Target, a ferritin/DPS domain-containing protein from Nitrospirota: MKNKEIIDLLNQDLTGEIEAILIYMRNSFVTSQCKPSRTMEEIAKDEMRHAEKLSEMIVDLGGVPSMLHKELDFGQRGVKGYLKKLVSLEKGAIAMYKDHIEKIPDKKIRKLLTHILHEEEEHLEEFTELLKQM

Starting design, a 75-residue minibinder: EEVSSFEELARDFLEFFKKFLKENGEDKDDAEEIAKEFEEVYKEVRDNPDDPEASAKFIKILIKFLLLIIDFRRQ

The two are predicted to dock like this:
Amino acid sequence: MKNKEIIDLLNQDLTGEIEAILIYMRNSFVTSQCKPSRTMEEIAKDEMRHAEKLSEMIVDLGGVPSMLHKELDFGQRGVKGYLKKLVSLEKGAIAMYKDHIEKIPDKKIRKLLTHILHEEEEHLEEFTELLKQM
Amino acid sequence: EEVSSFEELARDFLEFFKKFLKENGEDKDDAEEIAKEFEEVYKEVRDNPDDPEASAKFIKILIKFLLLIIDFRRQ
């Protein structure tokens, strides 16, 4: 796998992380219920750490961190709709990180992505549990 | 297209931040400086989209800005 291909995969990851940060923060801001709002906020902090580490890795490889974003979809109005959207995003992130871990041979990069994957799996459980309580 | 949507979101966060400061009676010089820095770095990335350091700087200031908003919400 060439360095450019690795950078492209990491930029897909970064784009997803920035998308998650923006959606989780915005949905937290408009959610009046304290527990869901705080959970979205705390998980968004994890995504911020992921974005920083991914951007640093991309720069170290000689790539440019991607700032390209499409229109954001916040989910259906209401805390339940927001949580369903967030669950969908976490499932997508988990699938994407698993695919990239299989494709990328570099052990240092795979270690970073595996750590992130485990945190995304925890996020899915947290959002799913909240959704059950609605 | 993509740039317009990102600009709208960035503006919405900035508007929320300014409203939050007014409603909570706090006037923090750090918050005002970060908002100005956010706008300057955003313009730098817009004008230099192929510069890795500009893009990395924007990600860091976006995160710094969001963390500051979180801190104000919890006061």

The site is a largely helical face of the target, with a nonpolar stretch (L22, M25, F29, M48), a charged patch (R38, E41, E42, K45), a loop carrying V64, P65 and M67, and a short strand from L72 to G75. The binder meets it mainly with its first and third helices. All structures and effects here come from computed models rather than measurements.

The first variant, S to L at position 55 with A to N at position 56, is predicted to be deleterious. In the starting design, our incumbent, S55 hydrogen-bonds to the backbone of target P65, while A56 only grazes the target. Leucine has no hydroxyl for such a bond, which may matter, but the variant has no reliable pose to inspect.

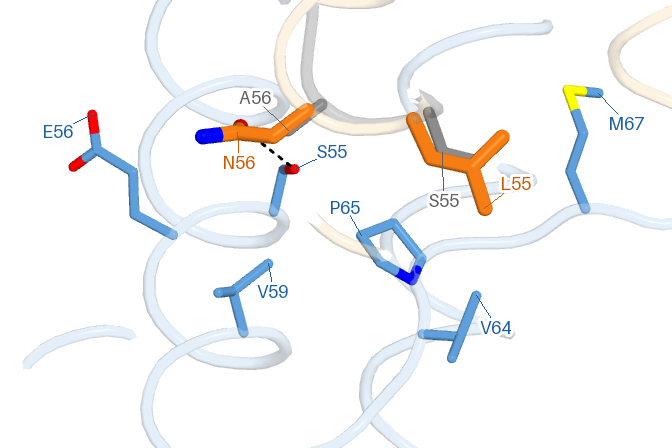
S to L at 55 and A to N at 56 near target V59, V64 and P65, with old side chains gray, new ones orange and target residues blue. Only one of the repeated predictions is pictured each time, with dashes for its possible hydrogen bonds; some don't hold up in repeat predictions, and the text doesn't count them.

F to M at position 6 and I to Y at position 59 are together expected to reduce affinity. Binder F6 originally rests on target L22, M67 and H69, and I59 on target L14 and M67. Tyrosine may be too bulky there, though the new pose is too uncertain to tell.

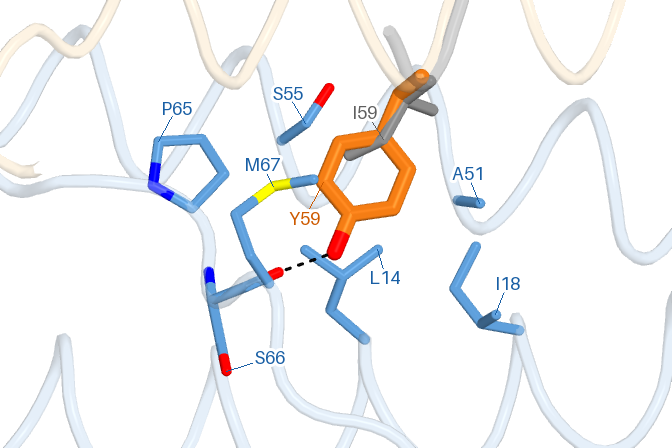
I to Y at 59 beside target L14, I18 and M67.

The calculation disfavors E to A at position 53 paired with L to I at position 62. Position 53 gives up only a faint touch on target V59. Position 62 leaves target L22 and merely brushes M67, suggesting that isoleucine, branched closer to the backbone, cannot reach where leucine does.

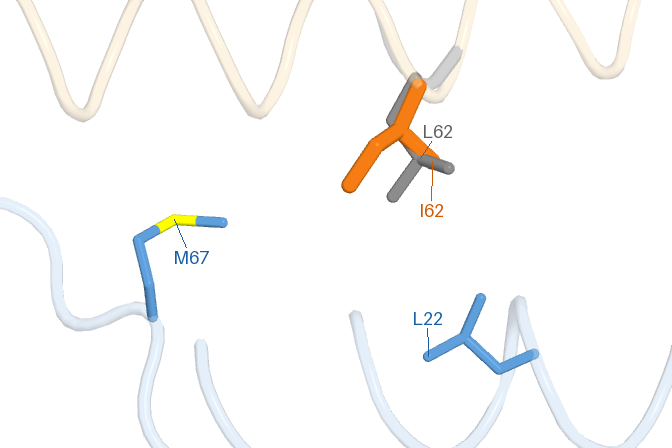
L to I at 62 with target L22 and M67.

Changing L to Y at position 9 and F to A at position 58 is predicted to be neutral, so the incumbent stays. Position 9 trades target L22 and L72 for I18, M67 and H69, and the small A58 still reaches target M67. Binder F16 loses target F29. The new packing may roughly offset the old.

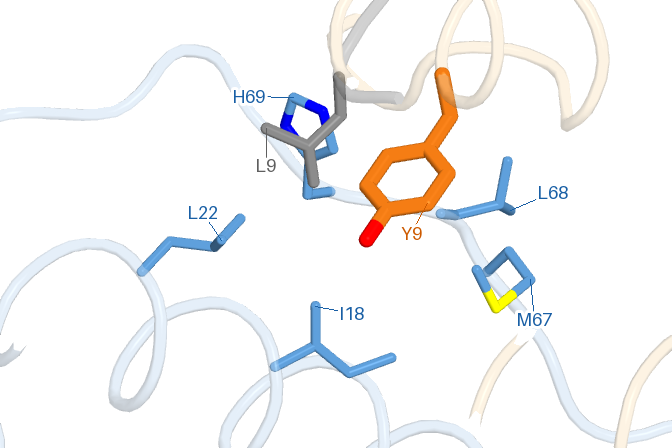
L to Y at 9 near target I18, M67 and H69, with the old binder overlaid on the new pose.

L to Q at position 9 with F to N at position 16 is predicted to diminish binding. Position 9 moves from target L22 and L72 to L68 and H69, and position 16 lets go of target F29. Binder R74 also stops packing against target R38. A new salt bridge from binder K60 to target E56 apparently cannot repay the lost packing.

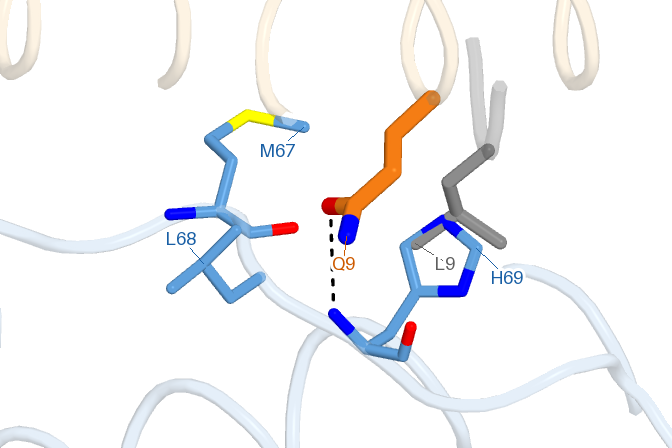
L to Q at 9 near target L68 and H69, with the old binder overlaid on the new pose.

L to F at position 67 plus I to W at position 70 is expected to reduce affinity sharply. In the incumbent, L67 lies against target K45 and M48, and I70 against target M25, E41 and K45. No dependable pose emerges, but aromatic rings plausibly overcrowd this meeting of helices.

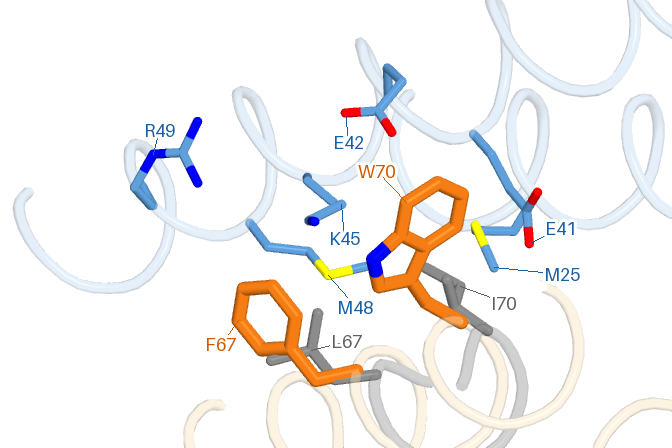
L to F at 67 and I to W at 70 facing target M25, E41, K45 and M48.

S to E at position 5 with S to I at position 55 is disfavored by the calculation. Position 5 loosens its contact with target E71, perhaps through charge repulsion. Binder I55 packs against target P65 and M67 but lacks serine's hydrogen bond, so either mutation could be responsible.

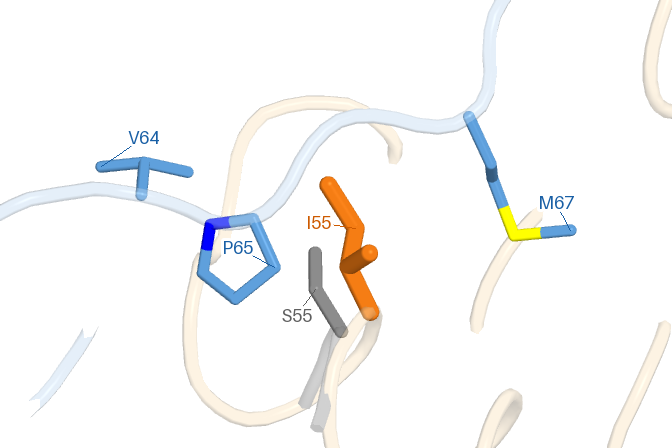
S to I at 55 beside target V64, P65 and M67.

F to R at position 6 and A to V at position 56 leave predicted binding about unchanged, and neither is kept. Arginine gives up target L22 and H69, retains M67 and hydrogen-bonds to the P65 backbone, while V56 settles against target S55. These new contacts may compensate for the missing ring.

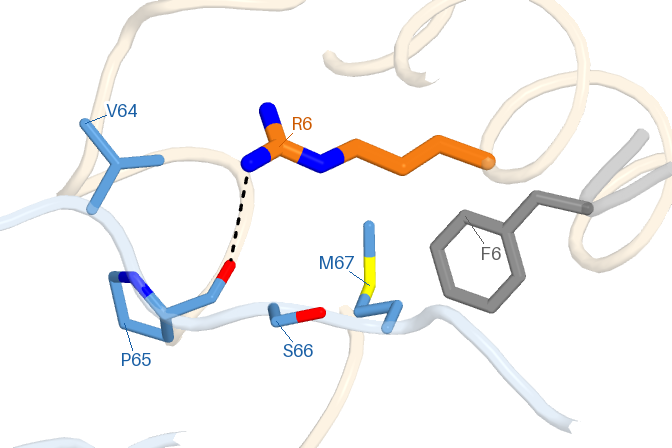
F to R at 6 near target P65 and M67, with the old binder overlaid on the new pose.

Combining S to Q at position 55 with R to M at position 73 is predicted to be deleterious. Glutamine loses the bond to target P65 and scarcely reaches it. Methionine keeps arginine's packing on target F29, but not its hydrogen bonds to S28 and S37 or its salt bridge with E41. Lost polar pairing is the likely cost.

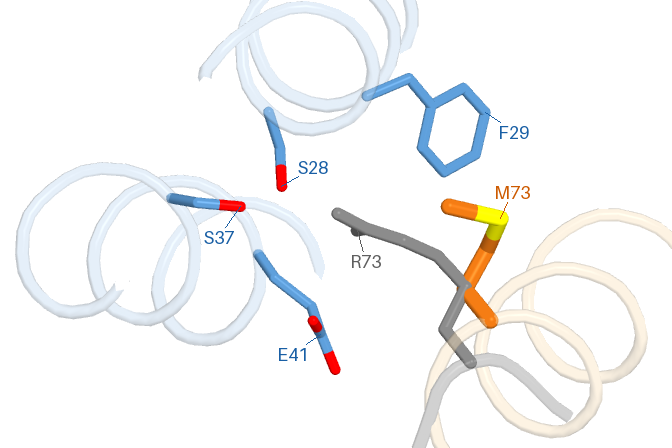
R to M at 73 with target S28, F29, S37 and E41.

The calculation strongly disfavors I to H at position 70 with R to W at position 74. Binder R74 normally forms salt bridges with target E41 and E42, despite the like charges of R38 and K45 nearby. Tryptophan cannot do this, and histidine is more polar than isoleucine. Without a trustworthy pose, these remain guesses at the cause.

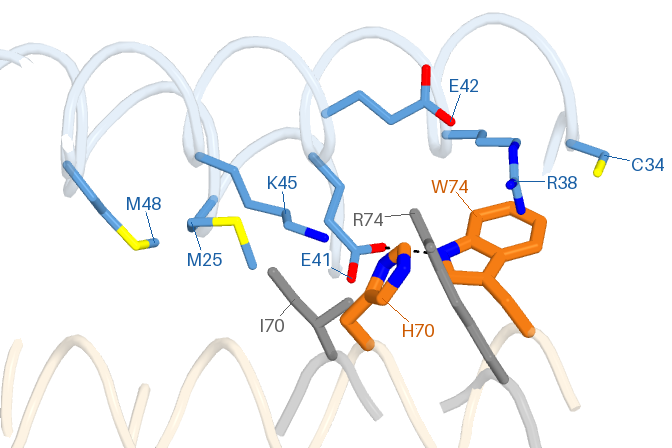
I to H at 70 and R to W at 74 near target M25, R38, E41, E42 and K45.

The next variant changes F to L at positions 17 and 20, P to L at position 52 and A to L at position 56, and is predicted to boost binding greatly. L52 keeps proline's contact with target V64, and L56 turns a glancing touch on target V59 into real packing, as suits a longer nonpolar side chain. Positions 17 and 20 have no lasting target contact before or after.

Elsewhere, binder E2 gains a salt bridge with target R26 and a backbone hydrogen bond with F74, while binder E1 comes near the like-charged target D73. Binder F6 loses target M67, and I59 loses target L14. The binder may be seating differently, but no single mutation can be credited. All four enter the new incumbent.

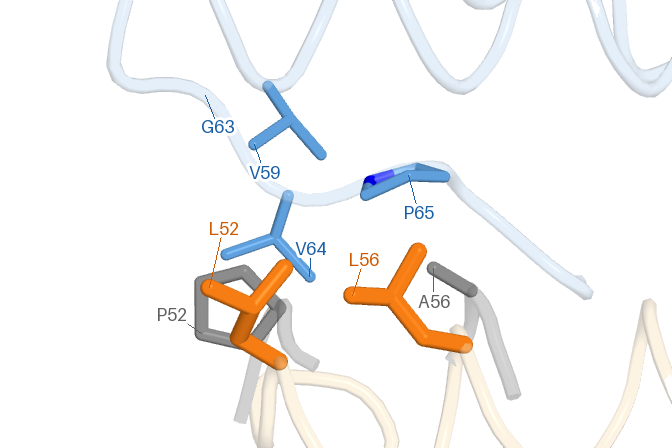
P to L at 52 and A to L at 56 beside target V59, V64 and P65.

On this background, F to Q at position 6 with F to E at position 16 is expected to cut affinity steeply. Position 6 leaves target L22 for H69, while E16 still lies against target F29. Binder F13 picks up target L22, apparently without making up the loss.

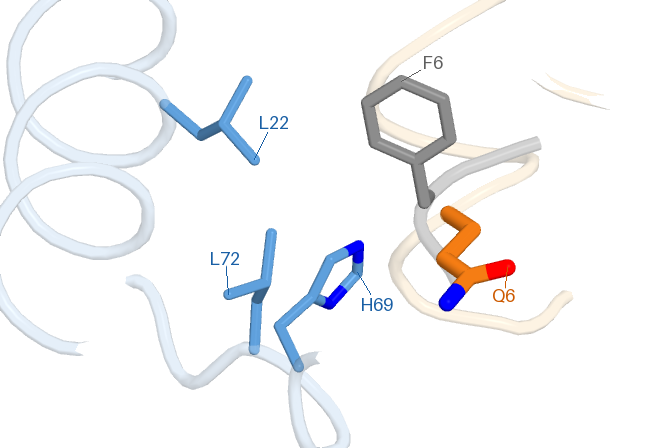
F to Q at 6 with target L22, H69 and L72.

E to N at position 1, again with F to E at position 16, is predicted to be beneficial. Asparagine replaces a repulsion from target D73 with a hydrogen bond, and packs against target D73 and G75. That plausibly outweighs E16's now faint contact with target F29 and binder R73's lost bonds to target S28. Both mutations join the incumbent. Since E16 is tolerated here, Q6 becomes the chief suspect in the previous variant.

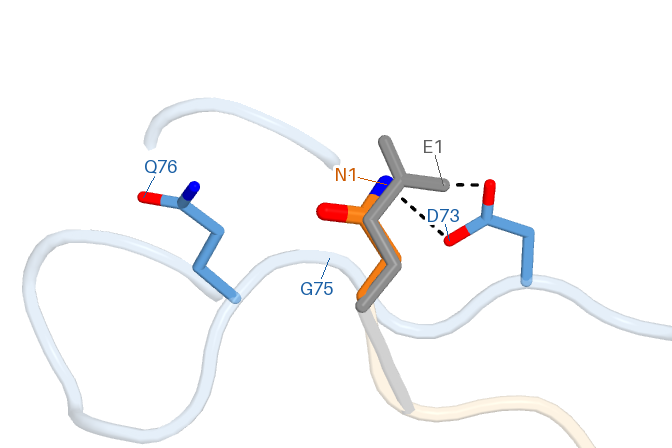
E to N at 1 beside target D73, G75 and Q76.

F to Q at position 6 with F to I at position 13 is predicted to be highly deleterious. Q6 abandons target L22 for M67 and L68, bonding to the M67 backbone. Position 13 loses target R26 and F29 and only skims L22, and binder N1 detaches from target D73 and G75. Binder K60 and R73 gain bonds to target E56 and S28 respectively, seemingly a poor exchange.

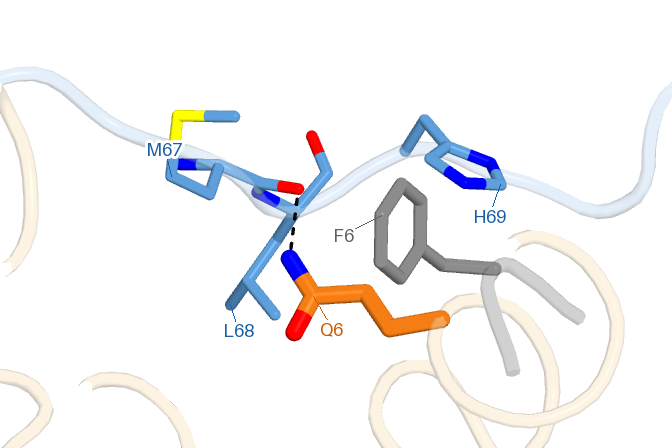
F to Q at 6 near target M67, L68 and H69, with the old binder overlaid on the new pose.

Pairing F to Q at position 6 with I to L at position 63 is also heavily disfavored by the calculation. L63 preserves the contacts with target M48 and E52, whereas Q6 swaps target L22 for a bond to the H69 backbone, and binder F13 gains target L22. Glutamine at 6 thus looks costly in this pose, although it is never tested alone.

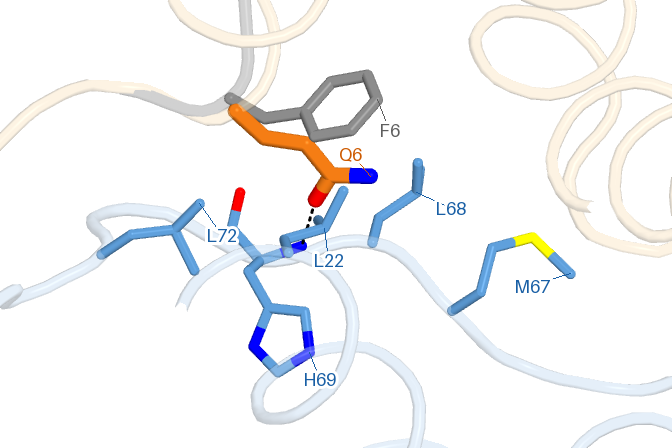
F to Q at 6 with target L22, M67 and H69.

N to H at position 1, L to Y at position 52, F to Y at position 58 and I to L at position 63 are collectively predicted to diminish binding. All keep their target partners, with H1 adding Q76 and Y52 adding V59. Binder F13 and S55 gain packing too, while R74 loses its packing against target R38. The contacts do not readily explain this result.

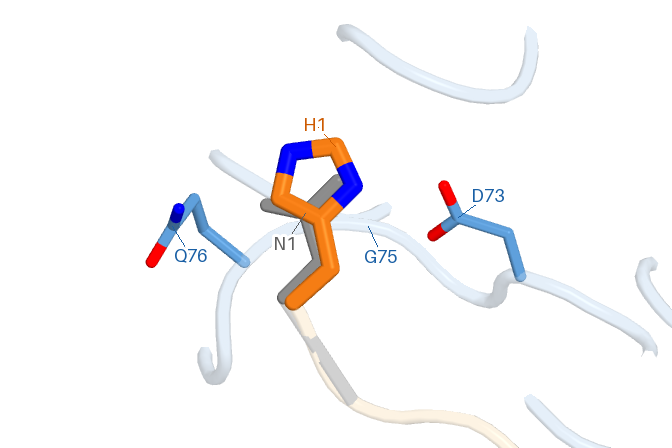
N to H at 1 beside target D73, G75 and Q76.

The best design carries N1, E16, L17, L20, L52 and L56. It has a confidently modelled interface and is predicted to bind far better than the start.

Final sequence: NEVSSFEELARDFLEELKKLLKENGEDKDDAEEIAKEFEEVYKEVRDNPDDLEASLKFIKILIKFLLLIIDFRRQ

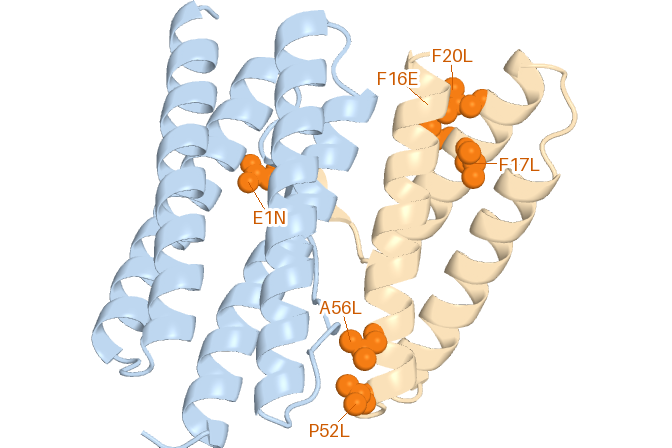
The final complex, with the target pale blue, the binder pale orange and mutated side chains as orange spheres.

The predictions favor a binder whose N-terminus pairs with the target's strand, with E2 and S4 bonding backbone to backbone and E2 also bridging to target R26 and R77. Position 1 appears to want a neutral hydrogen-bonding residue rather than an acid beside target D73. Binder F6, L9 and F13 supply nonpolar cover across target L22, R26 and F29, while position 16 need not be aromatic.

On the third helix, the models favor leucines at 52 and 56 against target V64 and V59, a small serine at 55 for the P65 backbone, and nonpolar residues at 58 and 59 over target M67. Aliphatic side chains at 63, 66, 67 and 70 cover the region around target M25 and M48, and arginines at 73 and 74 meet target E41 and E42. They argue against glutamine at 6, larger residues at 55, rings at 67 and 70, and removing either arginine, though each warning rests on mutations made in combination.